Substitutions at a nanobody interface with KstR2

The site on the HTH-type transcriptional repressor KstR2, from Pseudomonadota, poses a mixed chemical problem. Its helices set nonpolar side chains beside charged ones, and an adjoining proline-rich loop offers both hydrophobic surface and polar backbone. A binder has to cover this surface without stranding polar groups away from water or a partner. All structures and binding outcomes described here are computed, not measured.

Target sequence: MSDVVSVPDRKSFSKKAPDVRRQELIDATFRCLCDRGVFETSVRTIASEAGLSLGMVRHHFNSKDELLAATYRNMSERLKEQTQELLARTPPDSMSQLVAFINAGLQPPLLDRNYVRIRFLFFELTHTNKVVKRVHEEIYARFEQQLLALVTAVARDHGSKADCRMVTRTITTYLKGIWAEWTLSSDDFEPRELLAQMMSFWLGMLAPDVVPAQMPIDRPAGVDKRVTAGSKRKPAAKKAAAPSRRTRTASPA

Starting nanobody sequence: QVQLVESGGGSVQAGGSLRLSCAASGKLFVMLYAGWFRQAPGKEREGVAALNVVSGKTYYADSVKGRFTVSLDNAKNTVYLQMNSLKPEDTALYYCAALIIVLDKDGGVKLKPYWGQGTQVTVSA

Co-folded model of the target and the binder:
Amino acid sequence: MSDVVSVPDRKSFSKKAPDVRRQELIDATFRCLCDRGVFETSVRTIASEAGLSLGMVRHHFNSKDELLAATYRNMSERLKEQTQELLARTPPDSMSQLVAFINAGLQPPLLDRNYVRIRFLFFELTHTNKVVKRVHEEIYARFEQQLLALVTAVARDHGSKADCRMVTRTITTYLKGIWAEWTLSSDDFEPRELLAQMMSFWLGMLAPDVVPAQMPIDRPAGVDKRVTAGSKRKPAAKKAAAPSRRTRTASPA
Amino acid sequence: QVQLVESGGGSVQAGGSLRLSCAASGKLFVMLYAGWFRQAPGKEREGVAALNVVSGKTYYADSVKGRFTVSLDNAKNTVYLQMNSLKPEDTALYYCAALIIVLDKDGGVKLKPYWGQGTQVTVSA
Repeated sequence: MSDVVSVPDRKSFSKKAPDVRRQELIDATFRCLCDRGVFETSVRTIASEAGLSLGMVRHHFNSKDELLAATYRNMSERLKEQTQELLARTPPDSMSQLVAFINAGLQPPLLDRNYVRIRFLFFELTHTNKVVKRVHEEIYARFEQQLLALVTAVARDHGSKADCRMVTRTITTYLKGIWAEWTLSSDDFEPRELLAQMMSFWLGMLAPDVVPAQMPIDRPAGVDKRVTAGSKRKPAAKKAAAPSRRTRTASPA
Repeated sequence: QVQLVESGGGSVQAGGSLRLSCAASGKLFVMLYAGWFRQAPGKEREGVAALNVVSGKTYYADSVKGRFTVSLDNAKNTVYLQMNSLKPEDTALYYCAALIIVLDKDGGVKLKPYWGQGTQVTVSA
């Protein structure tokens, strides 16, 4: 769309790095899955969607299964990137870090009905597609390992005897449930309300005692304005996200 | 926006009682911890009493243990501090504070601290 001499253009007819072409095919695969589903998506339709030749597709991918697996990995990498960004801007205490990690997949641009719907399509494919199943196992092993580390850090910092593996399992299960409910419900369902409620239960189990000095509390407005008055004040920061995708519903509207 | 509004402060003679209230209001929030801090003239702010909303566990500063009781009415999102056997050294500005899980329009679910404006408690000898 926009062409700048010093900036690569995804639509430009020029020789691009192999990673750019590979990504274009992955993005086209996602769009094809949204528009027509797995059965009507082929290497040829993906090439057409990407505006690339079949030869170019074969240069990067040996099969539709390989394209599907790469697309699934890419969805996981996008979640990882969004999570890293949130953690970097989140206070470093274990509780805040855990909250940010859990919340990462429930924010724009990833909080998108088509994106979530395609994630469930890949869940279904794990039953019949060995390559997709292997990718799924890798993705979730990594996600659960990171989540367990954060859960354990909160429990340790607060002296909790909670079963951290069980807490981790409830979190992963609940997140899938929120996604399922959101894709099945009306447009006025707000998944983040349910997450806020369950967040209180998880944190209450992991940090059952109360120590006022451990509460991350700013001073009230107008009490003391000196920078070094022993107060910490941090304004909240926000970001916006806007994925653009053409979508096709697998179920009736 | 979550707001904490205190009430119940005032003047009382030593040995008397007061009950402070802290009502939380707003949309789409869940309290995790709530508590009371105080600051006397010329002194540092100190934690007085606190409550984990989920576990029900409480904390009390040594100076108030046995005399003060913190409690919660979940239905009203209101935290109470019952202050009995009050002493002149309890004279201070009392603040409600809470650590709250909020739905932030742009940032999703976040853990944020909130403070009330404070209510004065004065205990006469």

Each variant of the 125-residue nanobody is made from, and compared with, the best design so far, called the incumbent. Substitutions are always in the binder and carry forward only when the variant ranks higher.

The first variant combines N52V and K57R in CDR2 with G107H in CDR3. Binder Asn52 hydrogen-bonds to the backbone of target Ala207 and Pro208, Lys57 forms a salt bridge with target Asp209, and the Gly107 backbone bonds to target Asn103. The variant ranks lower. Arg57 keeps the bridge and His107 adds a backbone bond to target Gln107, but Val52 only grazes target Val210. Losing the asparagine's hydrogen bonds is the likeliest cost.

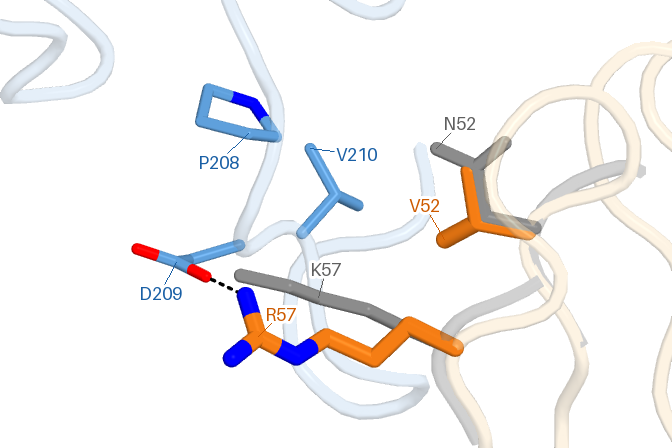
N52V and K57R near target Pro208, Asp209 and Val210, with old side chains in gray, new ones in orange and target residues in blue. The close-ups each come from a single predicted structure, whose polar contacts are dashed; the text counts only contacts that most of the models share.

L51K in CDR2 and L99A in CDR3 replace leucines with little direct role: binder Leu51 brushes target Val210, and binder Leu99 has no lasting contact. Predicted binding is far weaker. Neither new residue engages the target, and the pose shifts. The contacts do not explain so large a drop, though disturbed packing within the nanobody might.

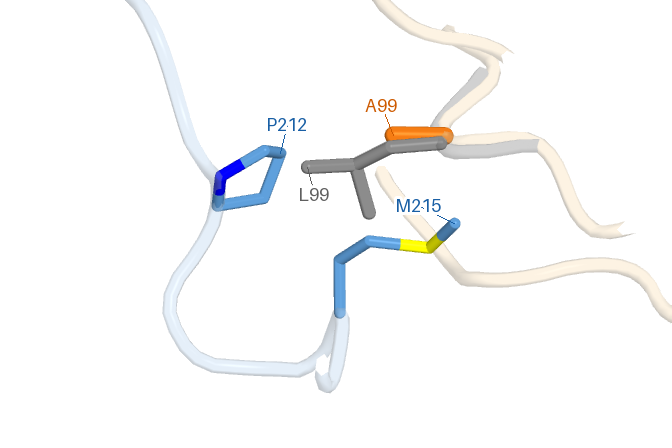
L99A, shown with target Pro212 and Met215.

Y33E in CDR1 comes with P113F in CDR3. Binder Tyr33 lies against target Met95, Val210 and Met215 and bonds to the Ala207 backbone, while Pro113 rests on target Pro216. This variant ranks far lower. It cannot be placed reliably on the target, so its contacts are unknown. A carboxylate among nonpolar neighbours is a plausible cause, as is the bulk of Phe113.

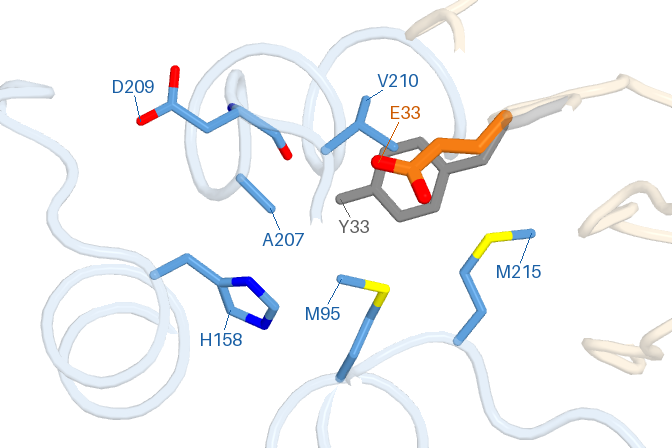
Y33E laid onto the incumbent's pose, near target Met95, Ala207, Val210 and Met215.

V30Y, K57N and I101F alter CDR1, CDR2 and CDR3, respectively. Binder Val30 touches target Ala196 and Gln197, Lys57 pairs with target Asp209, and Ile101 sits against target Ala196, Met199 and Ser200. The result is predicted to bind more weakly. Tyr30 retains only target Ala196, Asn57 disengages, and Phe101 meets target Val99 instead. The aromatic rings may be too large to lie closely along this helix.

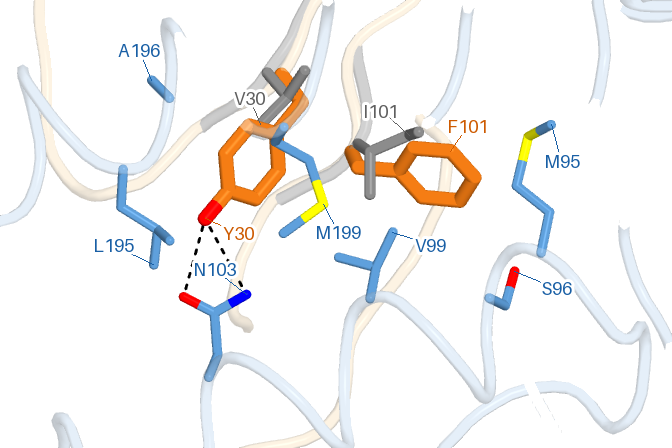
I101F and V30Y, with target Val99, Ala196 and Met199 among the residues drawn.

V54S and K57I in CDR2 accompany G108N in CDR3. Binder Val54 covers target Ser200, Phe201 and Gly204, Lys57 bridges to target Asp209, and Gly108 makes only glancing contacts. The variant ranks below the incumbent. Ser54 scarcely reaches the helix, Ile57 has no steady partner, and CDR2 loses some of its bonds to the target backbone. Removing nonpolar surface at position 54 probably loosens this loop's seating.

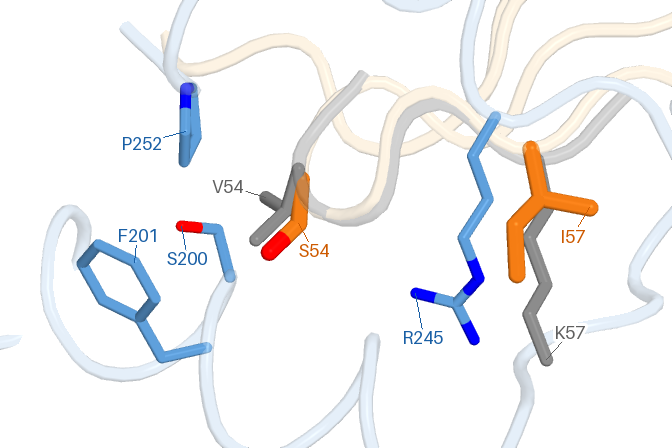
V54S and K57I, with target residues including Ser200 and Phe201.

Within CDR3, A98I replaces an alanine that skims target Met215, and L103R a leucine lying against target Arg192. The pair ranks lower. Binder Arg103 gains a salt bridge with target Glu190 but also brings its positive charge close to target Arg192. That repulsion, together with lost packing on target Ser200, Phe201 and Leu203, may outweigh the new bridge.

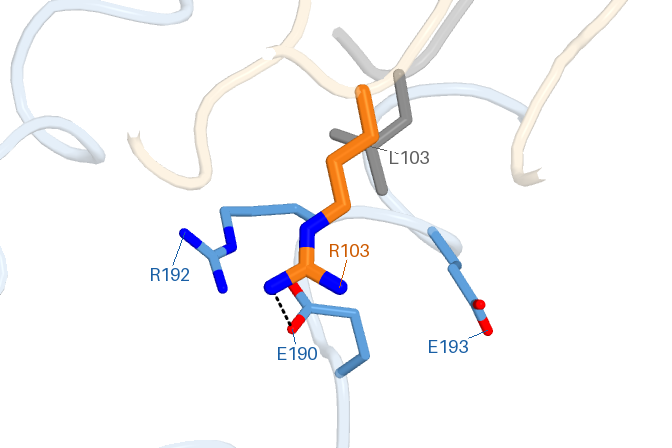
L103R beside target Glu190, Arg192 and Glu193.

N52Y and A98K replace the binder asparagine that bonds to the target loop's backbone and the alanine beside target Met215. Binding is predicted to be much weaker. No dependable pose emerges, leaving the cause uncertain. Tyrosine may crowd the target loop, or lysine may be poorly accommodated at the base of CDR3.

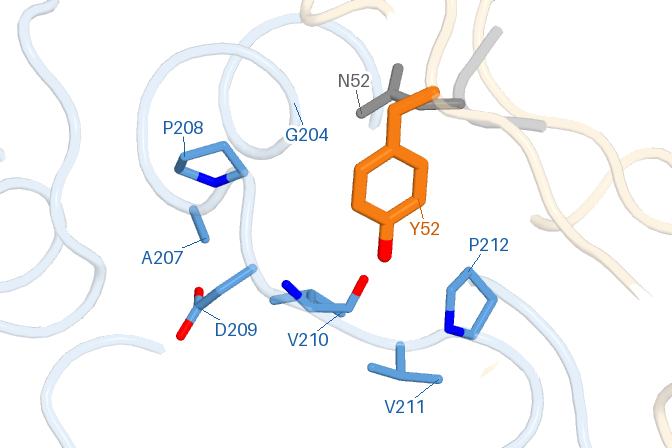
N52Y with target Gly204 and the loop from Ala207 to Pro212.

Another variant joins N52F, K57R and L103G. Binder Asn52 and Lys57 hold the target loop around Pro208, and binder Leu103 leans on target Arg192. It ranks lower. Phe52 lies against target Pro208 and Asp209 without the former hydrogen bonds, while Arg57 and Gly103 keep only faint contacts. Ring packing seems a poor exchange for the asparagine's bonds, although the missing leucine may also contribute.

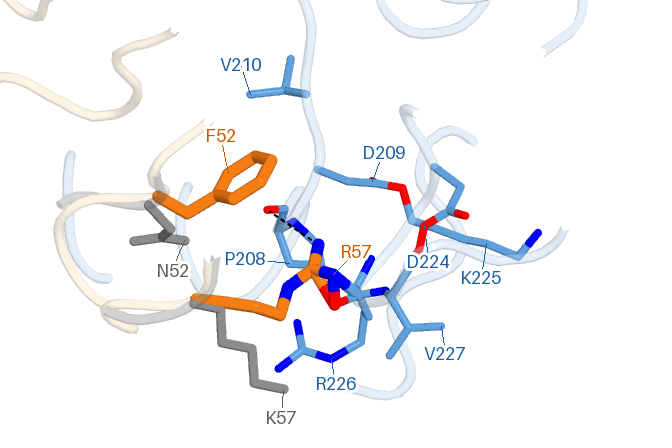
N52F and K57R, with target residues including Pro208, Asp209 and Val210.

L51P and N52R in CDR2 are combined with D104I in CDR3. Binder Leu51 grazes target Val210, Asn52 bonds to target Ala207 and Pro208, and Asp104 has no steady contact. The ranking falls steeply. Arg52 bonds to the backbone of target Pro208 and Val210, but binder Tyr33 and Ser55 lose their own bonds to that loop, and Pro51 and Ile104 find no partner. Proline may distort CDR2, or the long arginine may displace its neighbours.

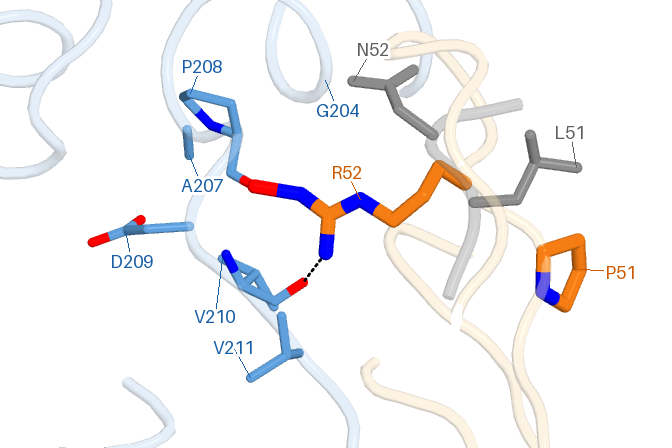
N52R and L51P near target Ala207, Pro208 and Val210.

S55T changes a CDR2 serine that bonds to the backbone of target Pro208. Alongside it, V109P changes a CDR3 valine that bonds through its backbone to target Asn103 and also touches target Arg192, Leu195 and Ala196. The variant ranks about the same and is not kept. Both hydrogen bonds disappear, but Thr55 still touches target Pro208, Pro109 reaches target Met199, and binder Leu32 gains target Ser200. The added packing may offset the losses.

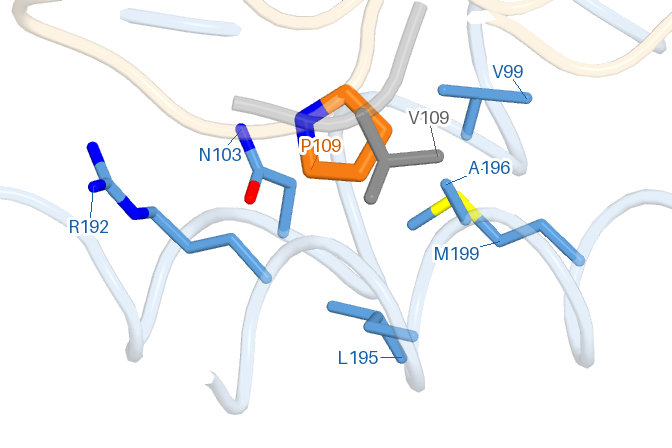
V109P among target Val99, Asn103, Arg192, Leu195, Ala196 and Met199.

V109I and K110R alter neighbours in CDR3. Binder Val109 sits among target Asn103, Arg192, Leu195 and Ala196, whereas Lys110 only brushes target Val99. This variant is predicted to bind more tightly and becomes the incumbent. Ile109 preserves the valine's contacts, including the backbone bond, and extends to target Met199, while Arg110 remains peripheral. Fuller occupation of the space between the helices is the likely reason, though the substitutions are not tested separately.

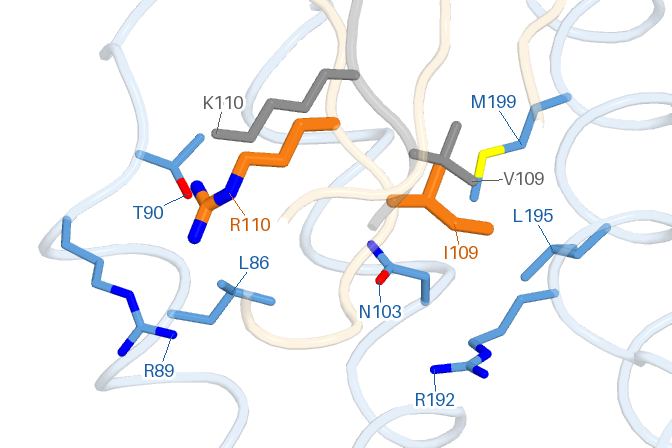
V109I and K110R with target Leu86, Asn103, Arg192, Leu195 and Met199.

S55I, K57A and Y59S all fall in CDR2. Binder Ser55 bonds to target Pro208, Lys57 pairs with target Asp209, and Tyr59 covers target Val210 and Pro212. Predicted binding is essentially unchanged, so the incumbent stays. Ile55 rests on target Pro208, Ala57 gives up the salt bridge, and Ser59 bonds to the backbone of target Val210. Either the lost interactions contribute little or the new bond compensates.

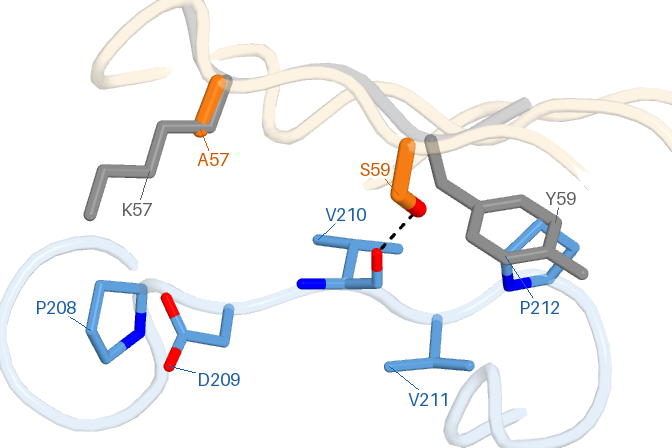
Y59S and K57A along the target loop from Pro208 to Pro212.

L32M and Y33L in CDR1 come with D106Q in CDR3. Binder Leu32 touches target Ser200 and Leu203, Tyr33 spans target Met95, Ala207, Val210 and Met215, and Asp106 skims target Arg89. The variant ranks far lower. Met32 keeps the same partners and Gln106 stays marginal, but Leu33 loses target Met95 and the bond to Ala207, and binder Ile109 leaves target Met199. Leucine may give up the tyrosine's interactions without allowing a good alternative fit.

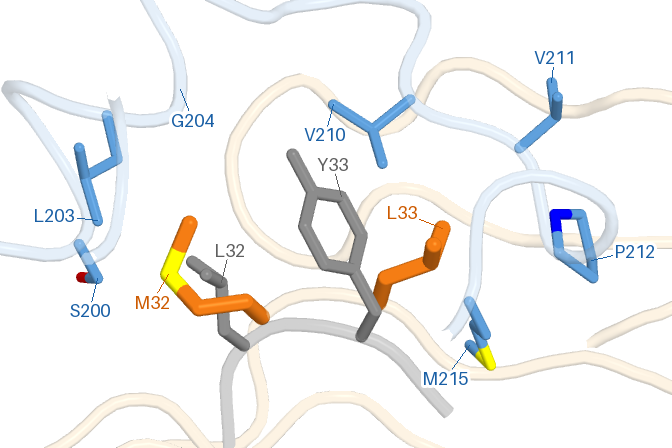
Y33L and L32M near target Ser200, Leu203, Val210 and Met215.

S55T, L99V and D106G replace the serine bonded to target Pro208, a leucine that now touches target Pro216, and the aspartate near target Arg89. This variant ranks roughly level with the incumbent, which is retained. Binder Val99 keeps the leucine's contact, while Thr55 and Gly106 touch the target only lightly. The serine's hydrogen bond again appears dispensable.

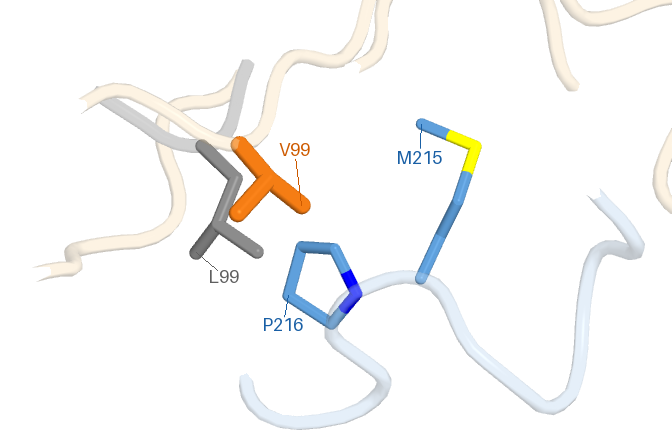
L99V beside target Met215 and Pro216.

Y33S in CDR1 is combined with I101L and P113D in CDR3. Binder Tyr33 contacts target Met95, Ala207, Val210 and Met215, Ile101 lies on target Ala196, Met199 and Ser200, and Pro113 now touches target Ile217. The variant ranks higher and replaces the incumbent. Leu101 trades target Ala196 for Val99 and Leu203, and Asp113 bonds to the backbone of target Ala213. In the shifted pose, binder Ser33, Ala50 and Tyr59 gather around target Val211, and Asn52 bonds to target Val210 instead of Ala207. The small serine may make room for the target loop to settle differently while Leu101 spans the helices, but no substitution can be credited alone.

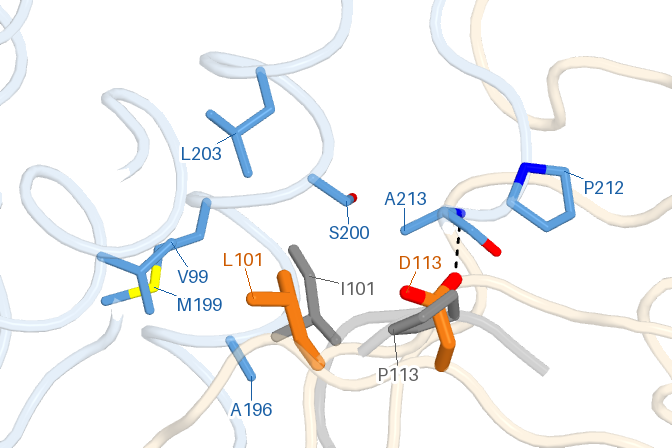
I101L and P113D with target Val99, Met199, Ser200, Leu203 and Ala213.

This design, carrying Y33S, I101L, V109I, K110R and P113D, is the best overall. It ranks far higher than the start, and its interface is predicted with confidence.

Final nanobody sequence: QVQLVESGGGSVQAGGSLRLSCAASGKLFVMLSAGWFRQAPGKEREGVAALNVVSGKTYYADSVKGRFTVSLDNAKNTVYLQMNSLKPEDTALYYCAALILVLDKDGGIRLKDYWGQGTQVTVSA

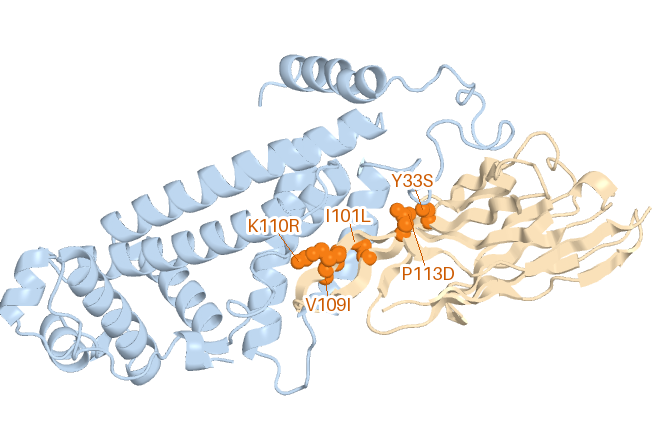
The final complex, with the target in pale blue, the binder in pale orange and side chains that differ from the start as orange spheres.

Against the target's helices, the predictions favor aliphatic side chains. Binder Ile109 fits among target Asn103, Leu195 and Met199 while keeping its backbone hydrogen bond, and binder Leu101 reaches from target Val99 to Leu203. Binder Val30, Val54 and Leu103 extend this nonpolar surface. Against the target's loop, the predictions favor compact polar residues that bond to backbone, namely binder Asn52 and Asp113. Position 33 depends on context: tyrosine suits the starting pose, and serine is favored in company with Leu101 and Asp113. Binder positions 55, 57 and 59 are more tolerant, and the final design does without the salt bridge to target Asp209.

Because every variant carries several substitutions, the cautions remain inferences. The predictions favor keeping binder Asn52, as well as Leu51 and Ala98 despite their scant contact, since every variant that changes one of them ranks lower. They also favor avoiding glutamate or leucine at binder position 33, aromatic bulk at 30, 101 and 113, a small polar residue at 54, and a positive charge at 103 next to target Arg192.